Replacements in a minibinder against a DUF1868 protein

The binder covers a surface made mostly of loops on a DUF1868 domain-containing protein from Alphaproteobacteria. This surface includes the target's N-terminal stretch, and it mixes acidic and basic side chains with several aromatic ones. The binder is a helical miniprotein of 68 residues. All structures and effects on binding described here are computed predictions, not experimental measurements.

Target sequence: MATFRPDPMRFLTGADAETSRPKAISDPGQGGKFTPNGEVLPFPGNTVLCHIDPASDVHAALCDMQDEIRQSGFGALFTYLPPASLHMTVFQGIAPDERNWPADIPVEATRDEVTAAFRQRLDGQDLPSTRRVCARGLYGGHSLTLEGADEIEEARLRATRVSLRELTGLRQDHFDTYTFHVTLAYLLRWLDVAEAADLLSFSDELFARYADRLAVIELGPLELCTFEHMHHFEPVAYLTRAASS

Starting binder: MSVDDIMEELKDKYGGPDEDEKKEVLDYLKENYGFDFYSKIDYSDMSNDDFWKDIKKLLRDIFQSPFI

Here is the predicted structure of the unmutated complex.
Amino acid sequence: MATFRPDPMRFLTGADAETSRPKAISDPGQGGKFTPNGEVLPFPGNTVLCHIDPASDVHAALCDMQDEIRQSGFGALFTYLPPASLHMTVFQGIAPDERNWPADIPVEATRDEVTAAFRQRLDGQDLPSTRRVCARGLYGGHSLTLEGADEIEEARLRATRVSLRELTGLRQDHFDTYTFHVTLAYLLRWLDVAEAADLLSFSDELFARYADRLAVIELGPLELCTFEHMHHFEPVAYLTRAASS
Amino acid sequence: MSVDDIMEELKDKYGGPDEDEKKEVLDYLKENYGFDFYSKIDYSDMSNDDFWKDIKKLLRDIFQSPFI
Repeated sequence: MATFRPDPMRFLTGADAETSRPKAISDPGQGGKFTPNGEVLPFPGNTVLCHIDPASDVHAALCDMQDEIRQSGFGALFTYLPPASLHMTVFQGIAPDERNWPADIPVEATRDEVTAAFRQRLDGQDLPSTRRVCARGLYGGHSLTLEGADEIEEARLRATRVSLRELTGLRQDHFDTYTFHVTLAYLLRWLDVAEAADLLSFSDELFARYADRLAVIELGPLELCTFEHMHHFEPVAYLTRAASS
Repeated sequence: MSVDDIMEELKDKYGGPDEDEKKEVLDYLKENYGFDFYSKIDYSDMSNDDFWKDIKKLLRDIFQSPFI
């Protein structure tokens, strides 16, 4: 089954939205991840991810891409994630959206209680080691899309997601078609068609300049993390051993 | 493709669905788009208007949050 991505022109212009702002953007207390001025908001949850190694050449490339976007004529369209937070999500946990909740855990449980239950269920499980992915493009100027470096690596990532679903009891809306990615930045406002077209051209040119540096990405260990906001993901358990160096 | 395109496709195929046909709508979304809404909608005892409203809301959530 092919991975799902909306048409980036439709996303950037809000063509499928009924809101005046991107879903991630709101005034404080209205459920968004960032204010319209790009200030991070409380957004507590948990997730399973691999951080991008801050010492890696890939991490340096991602930081350089963020800087190029920031310094471009498109820089004010985005709020940028801190370099230390850069990661690839493998399996989303719980967040302020109650529809994505473990079936066997009461809805009144705290994020920390859910996380403790996940940690216990995941302890001692033989999950695949973190492997290799490759970048396929820069979606909408803000999210680097990834897939397994080959069919075996992709199948291993998908099998890991199946194990995590079964162990956590979380059911996700597009589980089989999930697109792996690294978010560099979040869009702050909807664009008109001309702006979006210009941004997409810039996005494609930017990716083309970095593609060789992103052709193979060695994933770090698989982490169960908690977060209070989008700027920091705190590891509470390592679910795989780091590869031998 | 758009949320409205998918909604039009579903309504053309399933019109005013009964309870069994609401299950078929969920099956169709999973089989043709990979969208698994079974745990998000309790379609028993739901009016057709509420059913379509909830389907559209779920589709918009996916389309507005393509990543993360």

Each design is made from the current lead, the best binder up to that point, and is compared with it. The starting binder is the first lead.

The first design is D36P+S39R+F67T, all in binder loops. D36 forms a salt bridge with target R171 and a backbone hydrogen bond with target D173. S39 grazes target R171, and F67 rests against target R5, Y139, S143, T145, T179 and H181. Predicted binding is greatly reduced, and the design is dropped. It cannot be placed reliably on the target, so there are no new contacts to read, and this design alone cannot show which replacement is responsible.

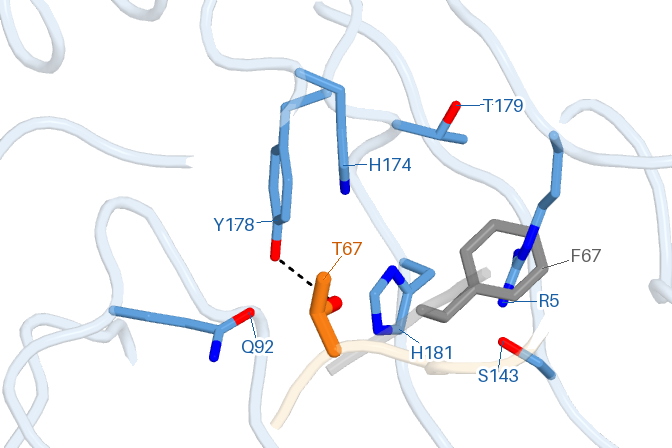
F67T with target R5, Q92, S143, T179 and H181, showing the old side chain in gray, the new one in orange and target residues in blue. The close-ups each come from a single predicted structure, whose polar contacts are dashed; the description keeps to bonds found in a majority of the models.

D36Q exchanges the loop aspartate that pairs with target R171 and D173 for a longer, neutral amide. The modelled interaction gets weaker, so D36 stays. Q36 lacks the salt bridge, and its backbone bonds to target H174 instead of D173. Binder I62 likewise shifts from target D173 to H174, and binder Q64 loses target K23. The aspartate's charge probably helps hold the two loops in register.

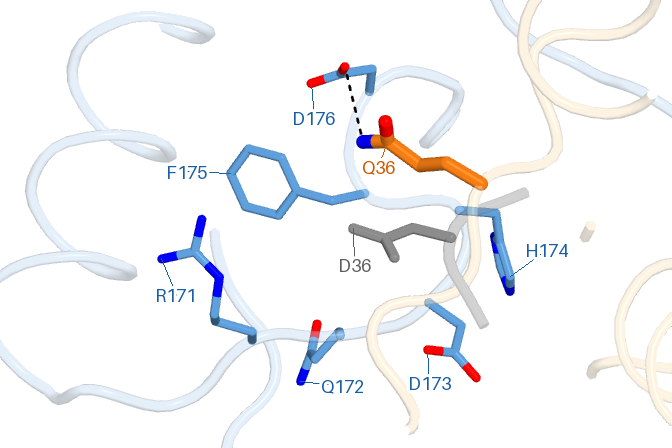
D36Q beside the target loop running from R171 to D176.

In Q64E+I68Q, the original Q64 in helix 3 lies against target A17 and K23, while the terminal I68 brushes target K33, Q92, H181, T183 and Y186. Predicted binding is essentially unchanged, and the pair is not kept. E64 stays on target A17 and hydrogen bonds to the backbone of target E18, and Q68 only grazes target K33. Binder K30 gains a salt bridge with target D176, but binder K40 and F67 lose target R99 and R5, respectively. The gains and losses may cancel.

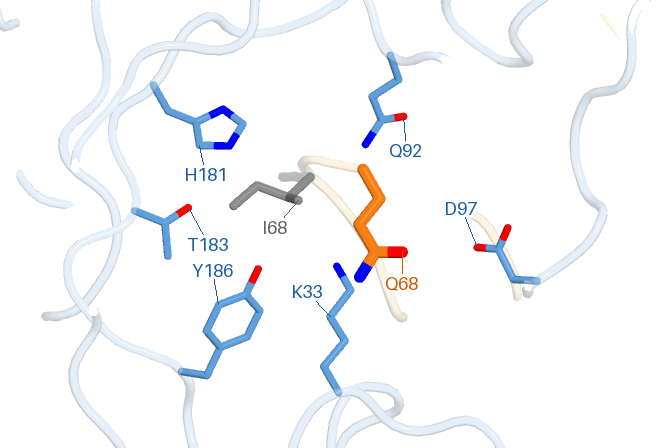
I68Q with target K33, Q92, H181, T183 and Y186.

Y33M replaces a helix 2 tyrosine that just reaches target T177. It is predicted to be harmless but no help, and the current lead stands. M33 makes only faint contact with target M1 and T177, which suggests that the ring contributes little to this interface.

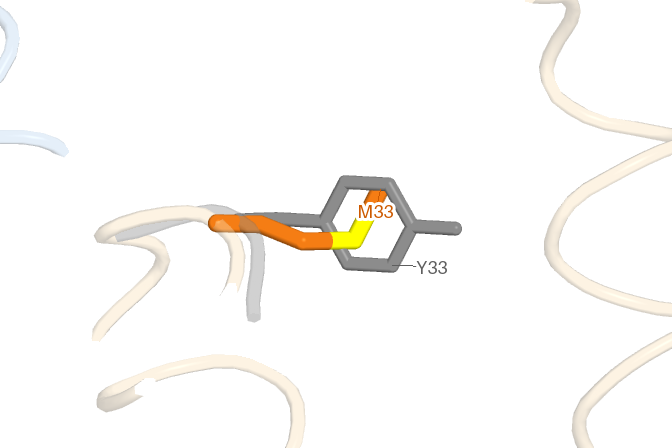
Y33M, with no target residue near enough to draw.

S39R changes only the loop serine that grazes target R171. The modelled interaction gets much weaker, and the replacement is discarded. No dependable bound arrangement emerges. A likely cause is repulsion, since the new positive charge would sit near target R99 and R171. This replacement could be enough to explain the first design's result, although that does not show D36P or F67T to be harmless.

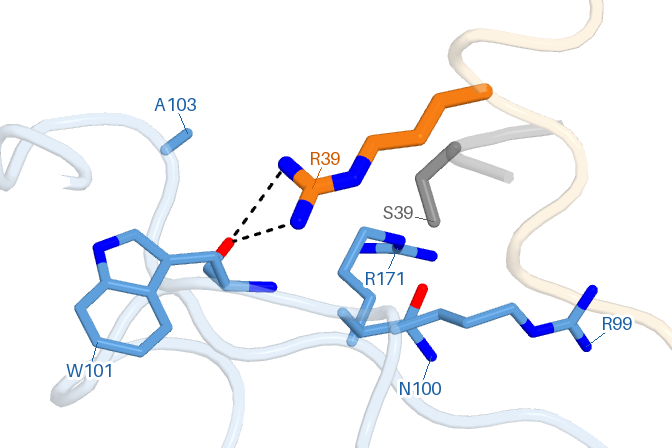
S39R with target R99, N100, W101 and R171.

L58R alters a helix 3 leucine that leans on target R99. Predicted binding is improved, and this design becomes the current lead. R58 still lies along target R99, despite their like charges, and adds a salt bridge with target D173. Binder I62 gains target H174, while binder K40 loses target R99. Arginine's long stem seems to preserve the leucine's packing while its tip reaches an acidic partner, which probably outweighs the repulsion.

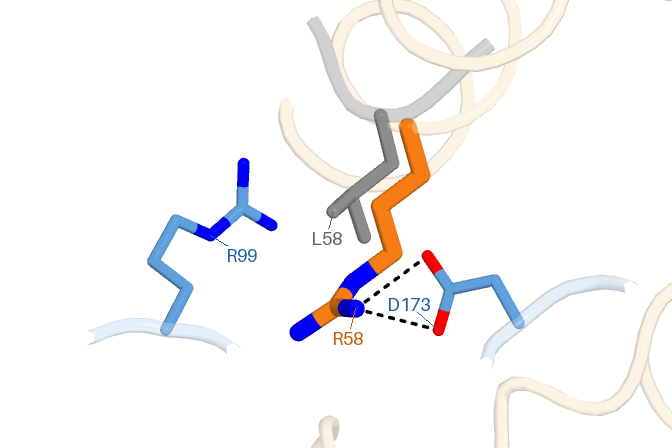
L58R with target R99 and D173.

I62A shortens a helix 3 side chain nestled against target F4, D173 and H174. The replacement is expected to hurt, and I62 is retained. A62 reaches only target H174, and binder R58 no longer packs against target R99. The isoleucine's hydrophobic bulk probably fills the space between two target loops and may also steady its neighbour on the helix.

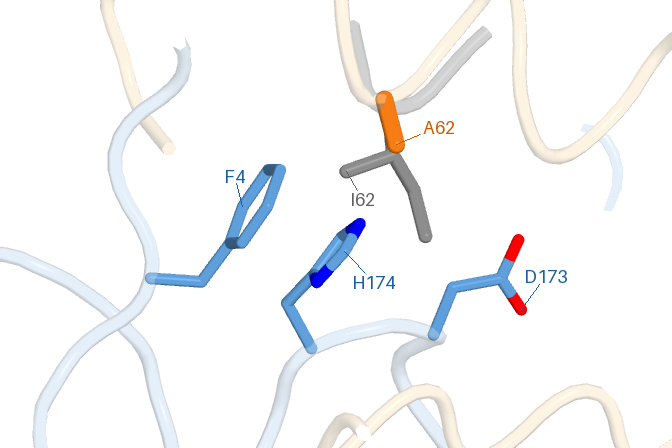
I62A with target F4, D173 and H174.

S39E+K57E introduces two acidic residues. In the current lead, S39 has no lasting target contact, and K57 in helix 3 sits near the similarly charged target R99. Predicted binding stays about the same, so neither is carried forward. E39 brushes target N100, E57 forms a salt bridge with target R99, and the charge of binder R58 is no longer close to that arginine. These contacts look favorable and do not explain the lack of gain.

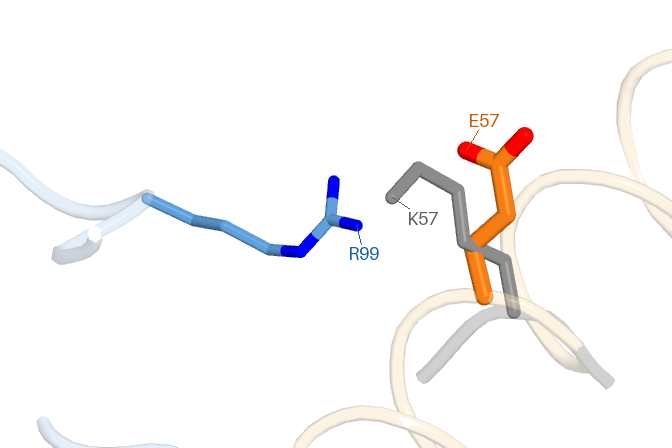
K57E beside target R99.

K30Y acts on helix 2, where the lysine lightly touches target M1 and D176. The modelled interaction is about as strong as before, and the current lead remains. Y30 hydrogen bonds to target D176, but a salt bridge between binder D61 and target R99 disappears, so one polar contact may simply be traded for another.

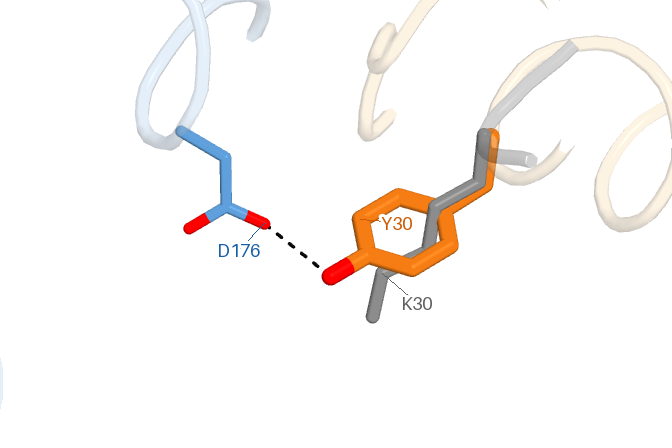
K30Y beside target D176.

F37R puts a charged side chain in place of the loop phenylalanine that sits against target D173. It is predicted to be very harmful and is not kept. The binder's position becomes uncertain, leaving no contacts to interpret. Losing the ring may unsettle the loop, and, as at binder position 39, an arginine may be repelled by target R99 and R171.

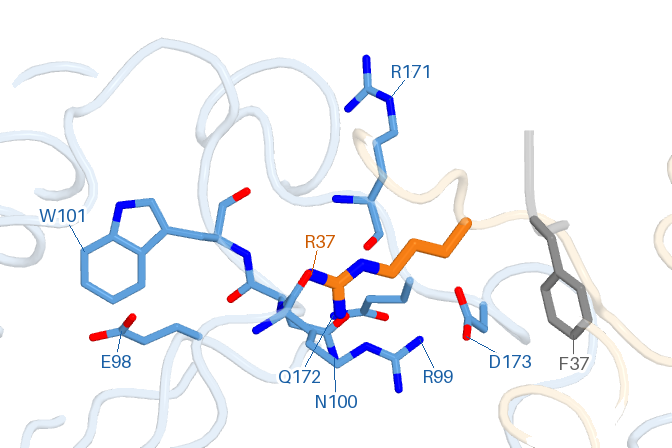
F37R laid onto the earlier design's pose, with target R99, N100, R171 and D173.

S39Y+R60V changes the loop serine, which has no persistent target partner, and a helix 3 arginine that packs and forms a salt bridge with target E18. The modelled interaction gets stronger, and both replacements join L58R in the current lead. Y39 also finds no persistent partner, and V60 only skims target D16 and E18. The contacts do not explain the gain, and neither replacement can be credited alone. Still, tyrosine is accommodated here, as glutamate is in an earlier pair, which points to charge rather than size as the trouble with S39R.

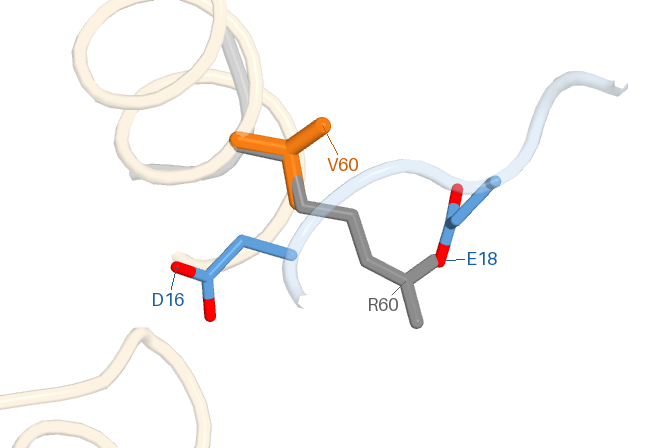
R60V with target D16 and E18.

D61N neutralizes a helix 3 aspartate that forms a salt bridge with target R99. Predicted binding is about unchanged, and D61 stays. N61 loses the bridge and makes only glancing contact with target K23 and E98. As K57E also suggests, pairing a charge with target R99 may be worth little, perhaps because water competes for it.

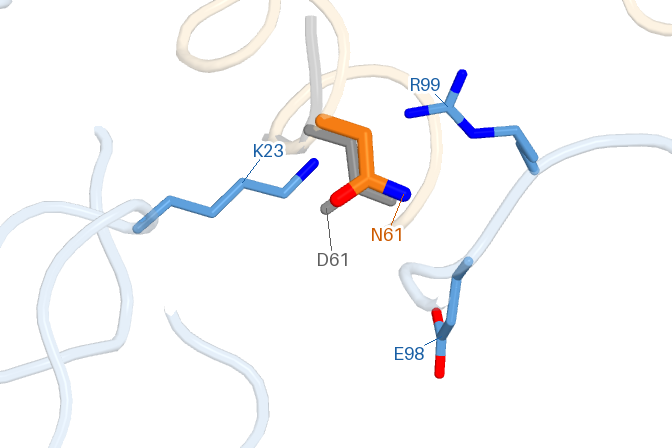
D61N with target K23, E98 and R99.

I68N replaces the binder's C-terminal isoleucine, which in the current lead lies against target F4, R5 and P6. It is expected neither to help nor to hurt, and is not adopted. N68 sits elsewhere, against target Q92 and with a backbone hydrogen bond to target K33. The tail appears able to settle in different places with similar effect.

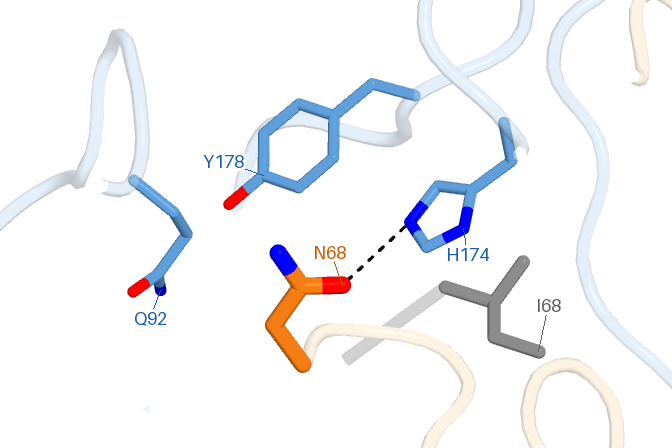
I68N with target Q92, H174 and Y178, the old binder laid onto the new pose.

R58Q swaps out the helix 3 arginine that lies along target R99 and pairs with target D173. Predicted binding is reduced, so R58 remains. Q58 keeps the packing against target R99 and even hydrogen bonds to it, but has no salt bridge with target D173. Leucine and glutamine both pack here and both fare worse than arginine, which supports that bridge as the source of its advantage.

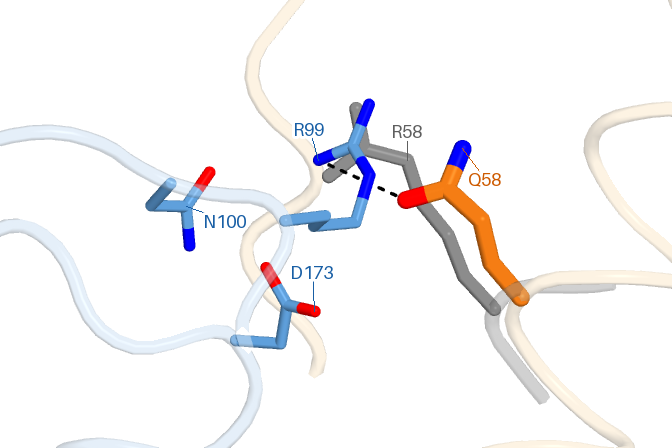
R58Q with target R99, N100 and D173.

M1P+V25A+W52L changes the binder's first residue, which grazes target R10, along with V25 in helix 2 and W52 in helix 3, neither of which keeps contact with the target. The combination is predicted to be helpful and becomes the current lead. None of the new residues touches the target consistently. Elsewhere, binder S2 settles against target R10, and binder Y33 and G34 gain backbone hydrogen bonds to target T177 and D176, respectively, while binder F67 loses its packing on target H181. A small adjustment of the binder's fold may bring the end of helix 2 into place, but the effect cannot be assigned to one replacement.

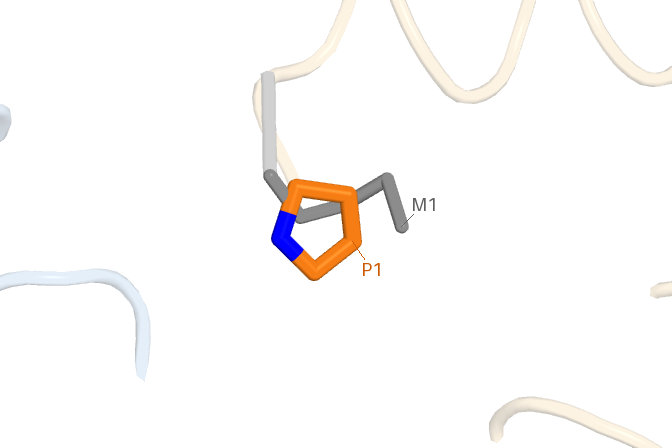
M1P, with no target residue near enough to draw.

That design is the best overall and carries M1P+V25A+S39Y+W52L+L58R+R60V. Its predicted binding is much improved over the start, and its interface is modelled with confidence.

Final binder: PSVDDIMEELKDKYGGPDEDEKKEALDYLKENYGFDFYYKIDYSDMSNDDFLKDIKKRLVDIFQSPFI

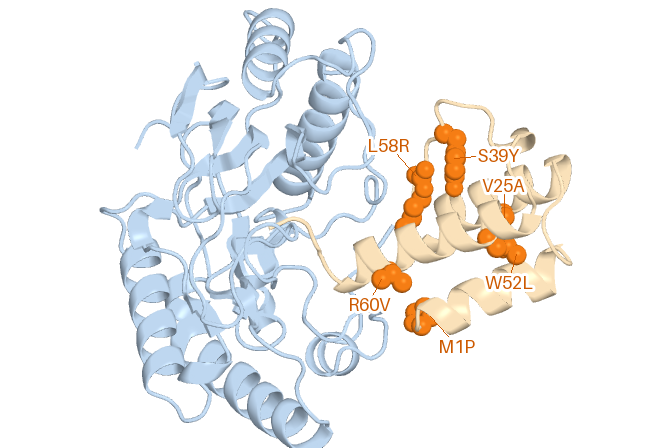
The whole final complex, with the target in pale blue, the binder in pale orange and side chains that differ from the start as orange spheres.

The predictions favor a binder that grips the target loop from R171 to T177 and covers target F4. On the binder, they favor aspartate at position 36 to pair with target R171, phenylalanine at 37 against target D173, arginine at 58 to bridge to that same aspartate, and a bulky hydrophobic residue such as isoleucine at 62 against target F4 and H174. Backbone hydrogen bonds from binder Y33, G34 and D36 run along this target loop. Binder F35 and F63 also cover target F4, though neither is tested by replacement.

The predictions argue against arginine at binder positions 37 and 39, near target R99 and R171, and against removing the charge at 36 or 58 or shrinking 62 to alanine. Binder positions 30, 33, 57, 61, 64 and 68 tolerate the replacements tried, and new polar contacts there bring no predicted gain. Positions away from the contact surface deserve attention too, since replacing them in combination can strengthen the modelled interaction.